A tyrosine sits amid the helical surface of this target, a DUF47 family protein from Sulfuracidifex, with nonpolar side chains beside it and charged ones farther out. A 93-residue minibinder lies against that surface with its first and fourth helices. All structures and outcomes here are computed predictions, untested by experiment.

Target sequence: MSMSDIKVSRILFEFETIIKDHSFYLDELQNMIEIPEFDVEKAERLIKRMRRVRRDLERGINVITQNVESMSETNMKEEALGILNYLMTVGLKEEKEMLMQLKDSLTKRGIQNDLEKDVDQIQRILNNISRFSF

Starting binder: RRRRELRRDARRFFLELFSFFKNGDLDGAVDALIRFAKRHLDGDDVDEFVAELRAAADSGDGSALLKLVNKMLQLLDDALDFDEDAEDEDEDE

Structure prediction before any mutation:
Amino acid sequence: MSMSDIKVSRILFEFETIIKDHSFYLDELQNMIEIPEFDVEKAERLIKRMRRVRRDLERGINVITQNVESMSETNMKEEALGILNYLMTVGLKEEKEMLMQLKDSLTKRGIQNDLEKDVDQIQRILNNISRFSF
Amino acid sequence: RRRRELRRDARRFFLELFSFFKNGDLDGAVDALIRFAKRHLDGDDVDEFVAELRAAADSGDGSALLKLVNKMLQLLDDALDFDEDAEDEDEDE
């Protein structure tokens, strides 16, 4: 078992919870966008929670992308690549799209926001993942 | 236009799929993959994909099954018509 295997193994274990939390917050974001009555304070709390989860995702993604090509455990390597592919194709892409919709909704209501920073962060993460062949 | 709903369905499906892999339930994972593929792929592509899934499962090769998960994600990416701000991965620069 290589040092890269050990580092990625820890991230995969942590990601079980982090990805579930991320998915739960995506469901909350979807519900917020669909409801006619908009609660600004609830939106601000959700944005902060998503930023915390996204920070944890980015940290773990960076560990994976820096180590995956040096891994010797085949099953673990393929699991790590599968999770990166899921995040690029589905999870983070969905977050980016919904945050763009939320940004438009807040702007139309005259509510000042900095969600462009969140969208830019997600795009940088997607760009980092995109250099892998799946 | 059902692209958003498909992505949400794919998200929830893949969370369940990863749970099957973590629990070592490869038969459950294969069954779930077959059901999802039949829902979203054309008939000829489905038959070929199912044959590859069954061969990988029969060998007990979890790495081969995970590679087929990635193949399905690529097929979904093509079907979802993703509007990436970055171009495709074939030499944007």
């Amino acid at each position: 078992m290589s040092m890269s295997d050990i580092k990625v193994s820890r991230i995969l274990f942590e990601f079980e919870t982090i990805i579930k939390d991320h998915s739960f917050y995506l469901d909350e974001l979807q519900n917020m966008i669909e409801i006619p009555e908009f609660d600004v304070e609830k939106a601000e709390r959700l944005i902060k929670r998503m930023r915390r989860v996204r920070r944890d995702l980015e940290r773990g993604i960076n560990v994976i992308t820096q180590n995956v090509e040096s891994m010797s455990e085949t099953n673990m390597k393929e699991e790590a690549l599968g999770i990166l592919n899921y995040l690029m194709t589905v999870g983070l892409k969905e977050e980016k799209e919904m945050l763009m919709q939320l940004k438009d909704s807040l702007t139309k209501r005259g509510i000042q926001n900095d969600l462009e920073k969140d969208v830019d962060q997600i795009q940088r993460i997607l760009n980092n993942i995109s250099r892998f062949s799946f | 236009r059902r692209r958003r709903e498909l992505r949400r369905d794919a998200r929830r499906f893949f969370l369940e799929l990863f749970s099957f892999f973590k629990n070592g339930d490869l038969d459950g994972a294969v069954d779930a993959l077959i059901r999802f593929a039949k829902r979203h792929l054309d008939g000829d592509d489905v038959d070929e994909f199912v044959a590859e899934l069954r061969a990988a499962a029969d060998s007990g090769d979890g790495s081969a099954l995970l590679k087929l998960v990635n193949k399905m994600l690529q097929l979904l990416d093509d079907a979802l018509d993703f509007d990436e701000d970055a171009e495709d991965e074939d030499e944007d620069e």

Each trial alters the binder and is judged against the best design so far, initially this one.

Problem: What does S63A, in the fourth helix, do?

Solution: It scores about the same and is not kept. The binder's Ser63 made a backbone hydrogen bond to target Asn75, whereas alanine only brushes Thr74, Asn75 and Glu78. That bond seems dispensable.

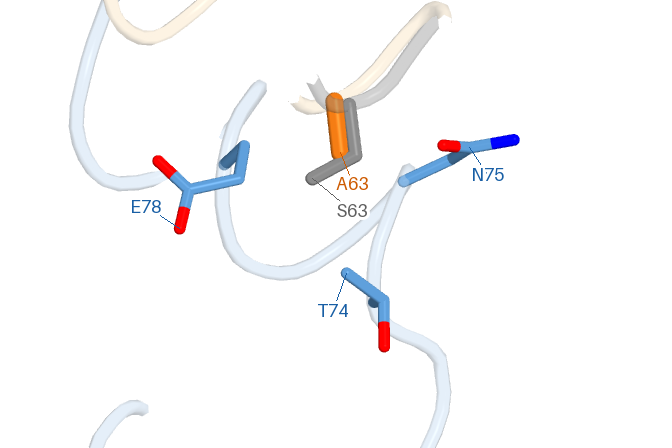
S63A near target Thr74, Asn75 and Glu78, with the old side chain gray, the new one orange and target residues blue. The close-ups each come from a single predicted structure, whose polar contacts are dashed; the text goes by what most predictions agree on, which may be fewer bonds.

Problem: How does R11K, in the first helix, fare?

Solution: Predicted binding is unchanged, so arginine stays. Lysine gives up hydrogen bonding to target Ser23 and packing against Tyr86, but retains the salt bridges to Asp27 and Glu94. Positive charge may be what matters most between these acids.

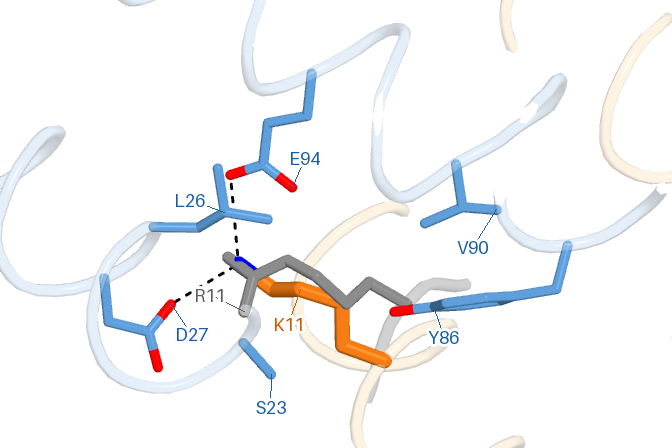
R11K with target Ser23, Asp27, Tyr86 and Glu94.

Problem: What about R7N, a turn earlier?

Solution: The variant scores below the start. Asparagine still lies against target Val90 and Glu94, but being short and neutral, it cannot replace arginine's salt bridge to Glu97, a likely reason for the drop.

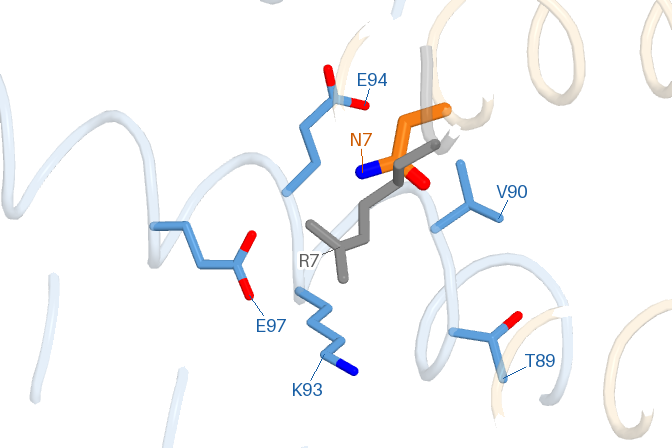
R7N with target Val90, Glu94 and Glu97.

Problem: Does A86S, in the binder's tail, matter?

Solution: The score holds level and the start is retained. Neither alanine nor serine makes lasting contact with the target, so the hydroxyl has no partner there.

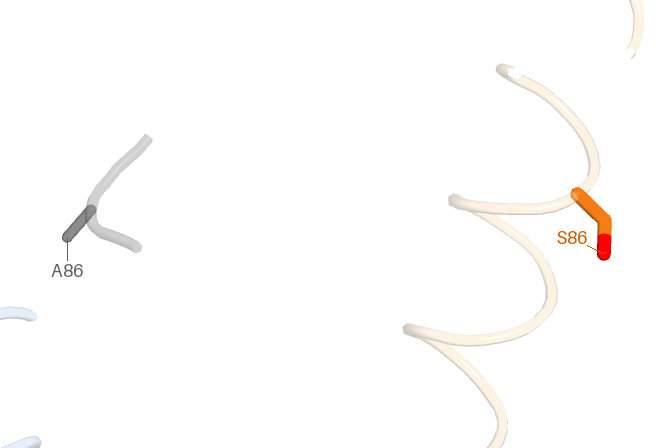
A86S, with the old binder laid onto the new pose and no target residue close enough to draw.

Problem: What follows from N70S, in the fourth helix?

Solution: This is a poorer predicted binder. Asparagine hydrogen-bonded to target Asn85, while serine does so only through its backbone. The longer amide probably suits this polar neighbor better.

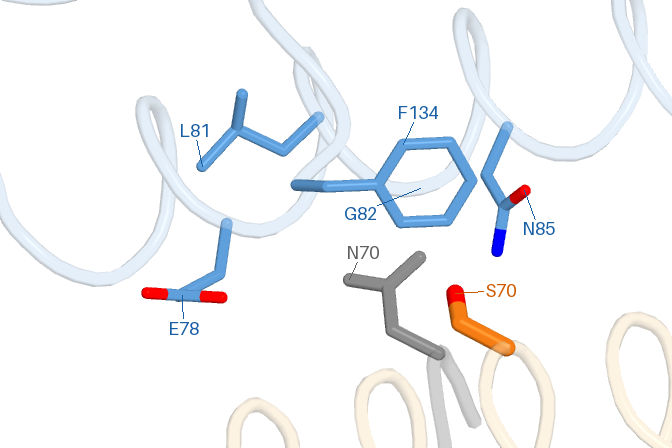
N70S with target Gly82 and Asn85.

Problem: How do R4L, R12Y and L15Y fare together in the first helix?

Solution: They score far below the start, and the model finds no reliable placement for the binder. The substitutions remove positive charge, including the arginine paired with target Asp27, and add bulk near Ile19 and Ser23. The blame cannot be divided among them.

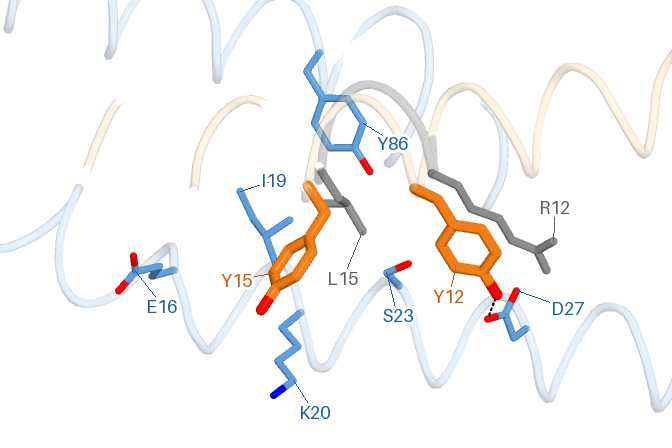
L15Y and R12Y with target Ile19, Lys20, Ser23 and Asp27.

Problem: What happens with L15S and F18V, in the same helix?

Solution: The pair is predicted to bind more weakly. Serine only grazes target Ser23, and valine meets Glu16 instead of Ile83 and Tyr86, where phenylalanine rested. The smaller side chains probably leave this nonpolar patch poorly covered.

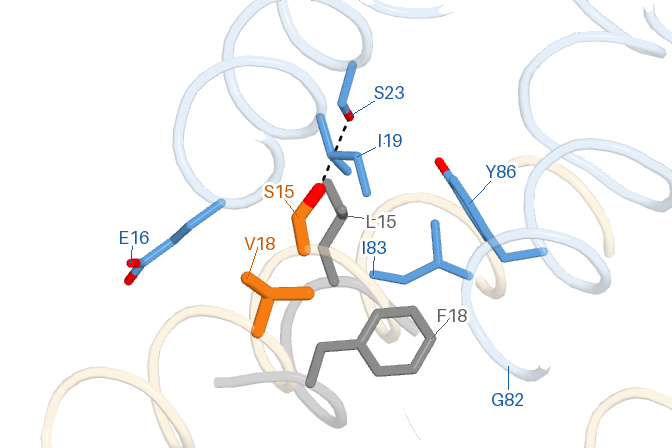
F18V and L15S with target Glu16, Ser23, Ile83 and Tyr86.

Problem: And L73V with F82I, along the fourth helix?

Solution: This also scores below the start. Position 73 trades target Asn85 and Tyr86 for Thr89, and position 82 loses its hold on Lys93. Either loss could be responsible.

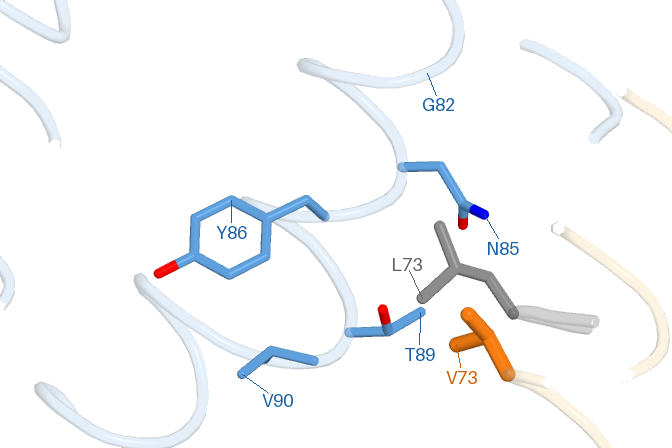
L73V with target Asn85, Tyr86 and Thr89.

Problem: What does D85E do in the binder's tail?

Solution: It makes no real difference to the score and is set aside. The charge is conserved, and neither acid stays in touch with the target.

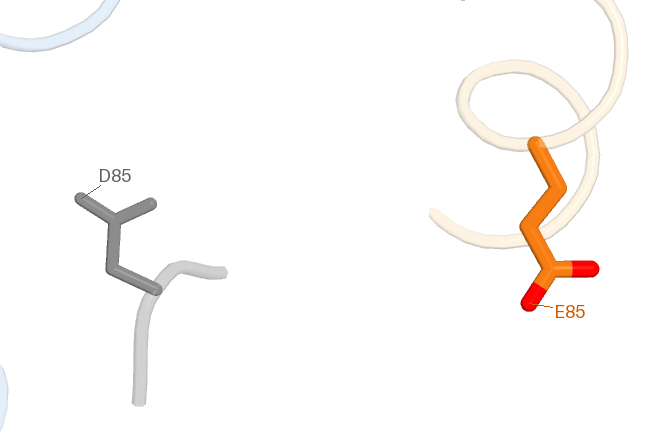
D85E, with the old binder laid onto the new pose and no target residue within drawing range.

Problem: What if F36I, in the second helix, accompanies D85E?

Solution: The score falls far below the start, with no dependable arrangement of the complex. Since D85E alone was neutral, suspicion falls on F36I. The binder's Phe36 had no lasting target contact, so it may instead support the binder's fold.

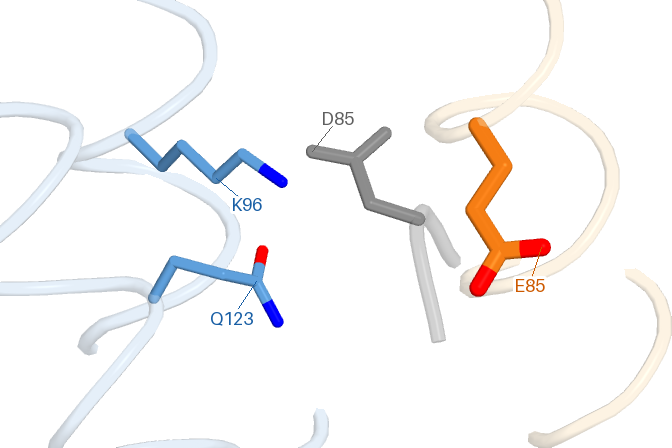
D85E near target Lys96 and Gln123, with the variant laid onto the earlier design's pose.

Problem: How do L15I and F18L, in the first helix, fare with S63A?

Solution: The trio scores above the start and becomes the best design so far. Isoleucine settles against target Ile19 and Lys20, where leucine had only skimmed the surface. Leucine at 18 keeps Ile83, leaves Tyr86 and adds Ile19, while position 63 keeps its backbone bond to Asn75. S63A alone was neutral, so closer nonpolar packing around Ile19 is the likelier explanation.

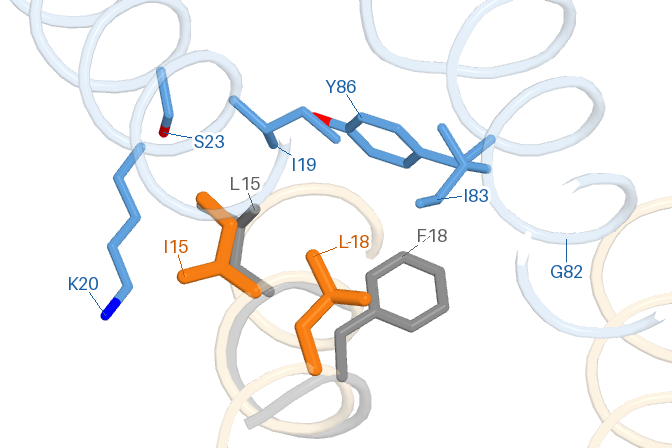
F18L and L15I with target Ile19, Lys20, Ile83 and Tyr86.

Problem: Building on that design, what do S19Y in the first helix and A63K in the fourth do?

Solution: Predicted binding is about equal, and neither is kept. Tyrosine, like serine, hardly reaches target Glu16. Lysine exchanges the backbone bond to Asn75 for packing along Thr74 and Glu78, without forming a salt bridge.

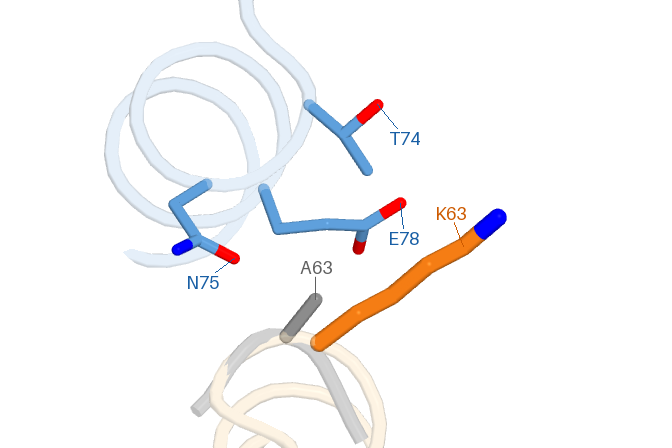
A63K with target Thr74, Asn75 and Glu78.

Problem: What comes of K67R, in the fourth helix?

Solution: It scores level with the best design so far, so lysine stays. Both lie against target Glu78, and arginine adds a salt bridge. Such pairs often gain little when exposed to water, which may apply here.

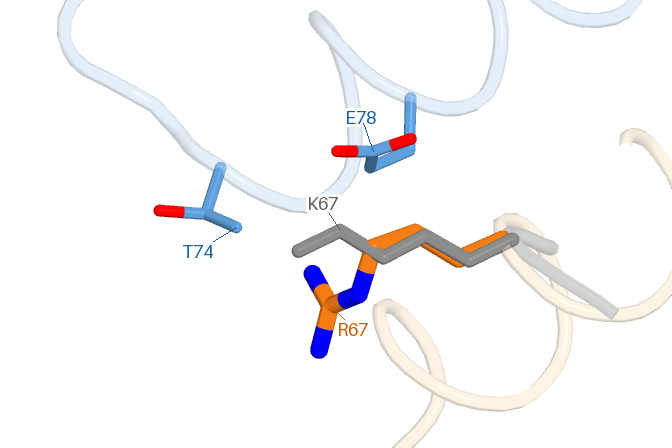
K67R with target Thr74 and Glu78.

Problem: What about R7H and R8M in the first helix, with K67E?

Solution: The result is a poorer predicted binder. Histidine keeps only target Glu94, losing the Glu97 bridge as asparagine did. Methionine hardly touches Asp27, and the new glutamate loses contact with the like-charged Glu78. All three remove positive charge facing target acids, a plausible shared cause.

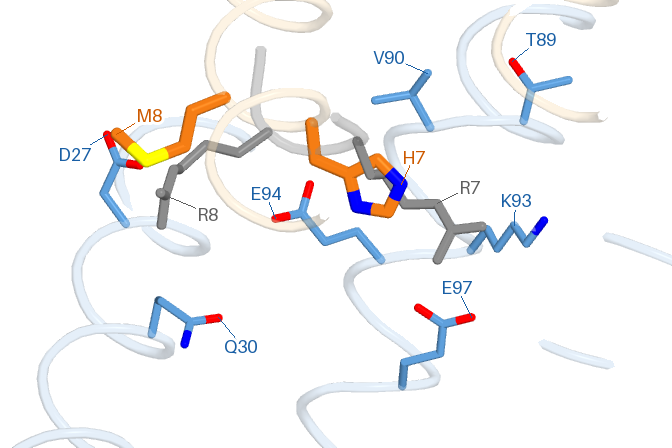
R7H and R8M with target Asp27, Glu94 and Glu97.

Problem: How do R8L and R12Y, in the first helix, compare?

Solution: They score about the same and are not adopted. Position 8 remains at the fringe of the interface, and tyrosine replaces the salt bridge to target Asp27 with a hydrogen bond. R12Y is tolerated here, so it probably does not explain the earlier collapse alone.

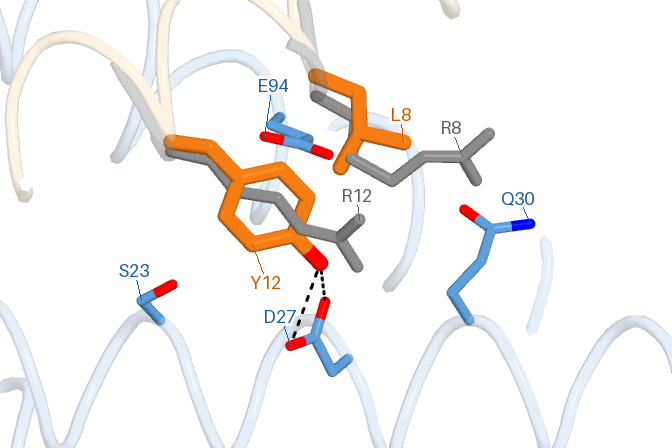
R8L and R12Y with target Asp27 and Glu94.

Problem: What do V46A in the third helix and M72I in the fourth do?

Solution: The pair is predicted to bind far more tightly, and both are carried forward. Neither position has lasting target contact before or after. Elsewhere, binder Ile15 gains target Ser23 and binder Asn70 lies against target Asn85, while other contacts vanish. These shifts do not explain so large a gain; repacking within the binder is one possibility.

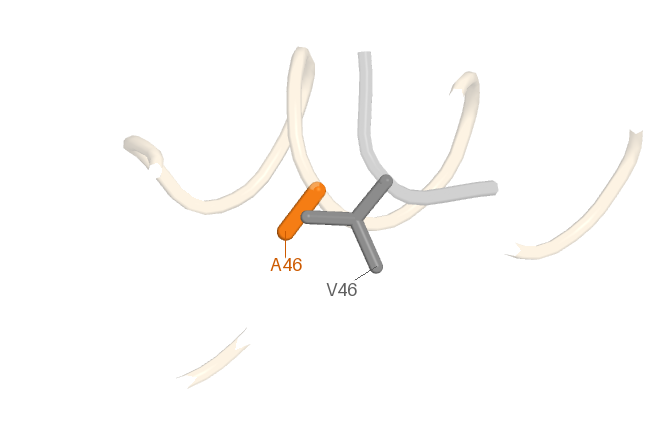
V46A, with no target residue near enough to draw.

Problem: On this background, how do I15L and L18V fare with Q74E, in the fourth helix?

Solution: They score far below the best design so far. Both first-helix positions lose target Ile19, with leucine retaining only Lys20 and valine again meeting Glu16. Glutamate at 74 abandons glutamine's hydrogen bond to target Asn85 and binds the backbone of Phe134 instead. Uncovering Ile19 and releasing Asn85 may both contribute.

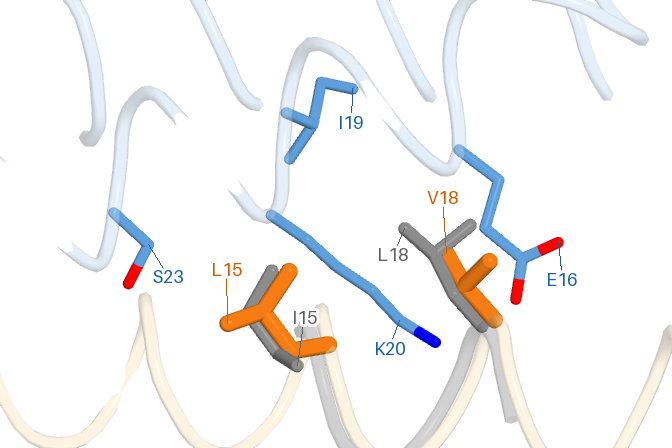
I15L and L18V with target Glu16, Ile19, Lys20 and Ser23.

Problem: What happens with R7D, R8N and I15W, all in the first helix?

Solution: This is a far poorer predicted binder, with no trustworthy docking. Aspartate brings negative charge to where arginine bridged target Glu97, the arginine bonded to Gln30 is gone, and tryptophan may be too large for the space by Ile19. None is tested separately.

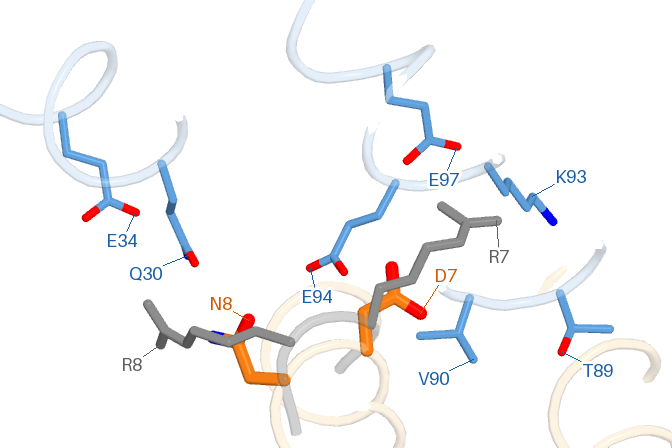
R7D and R8N with target Gln30, Glu94 and Glu97.

Problem: What does F14Y, in the first helix, do?

Solution: It scores above the best design so far and is kept. The ring stays against target Tyr86 but leaves Ile83, while binder Arg7 gains a hydrogen bond to the backbone of target Thr89 and packing along Glu97. The new hydroxyl shows no hydrogen bond to the target, so the benefit may be indirect.

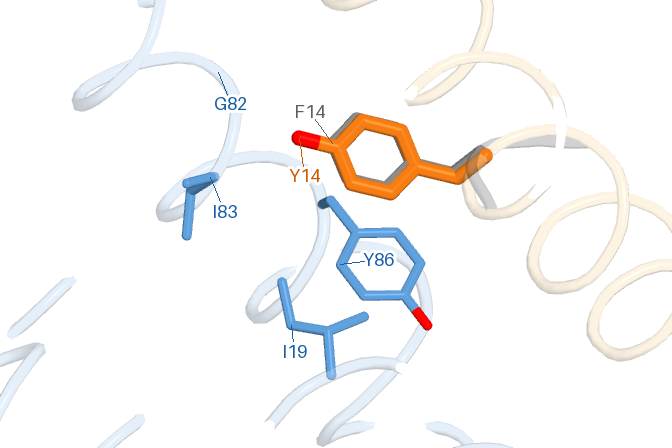
F14Y with target Ile83 and Tyr86.

The best design overall carries F14Y, L15I, F18L, V46A, S63A and M72I, and is predicted to bind far more tightly than the start.

Final binder: RRRRELRRDARRFYIELLSFFKNGDLDGAVDALIRFAKRHLDGDDADEFVAELRAAADSGDGAALLKLVNKILQLLDDALDFDEDAEDEDEDE

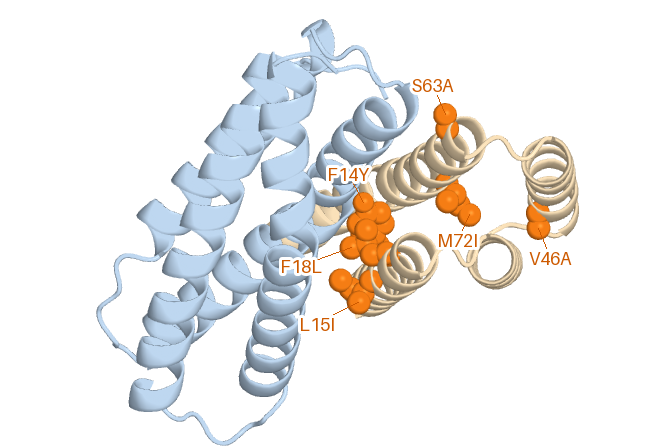
The final complex, with the target pale blue, the binder pale orange and side chains that differ from the start as orange spheres.

The predictions favor a nonpolar center: binder Tyr14 and Leu73 against target Tyr86, and binder Ile15 and Leu18 over target Ile19. Around it they favor arginine at 7 for target Glu97, a positive side chain at 11 between target Asp27 and Glu94, and amides at 70 and 74 for target Asn85. Away from the interface, they favor Ala46 with Ile72 and retaining Phe36 in the binder. Positions 8, 12, 19 and 63 and tail positions 85 and 86 appear more forgiving.

The changes to avoid, judging largely from combined substitutions, are large aromatics or serine at 15, valine at 18 or 73, serine at 70, and neutral or acidic side chains at 7.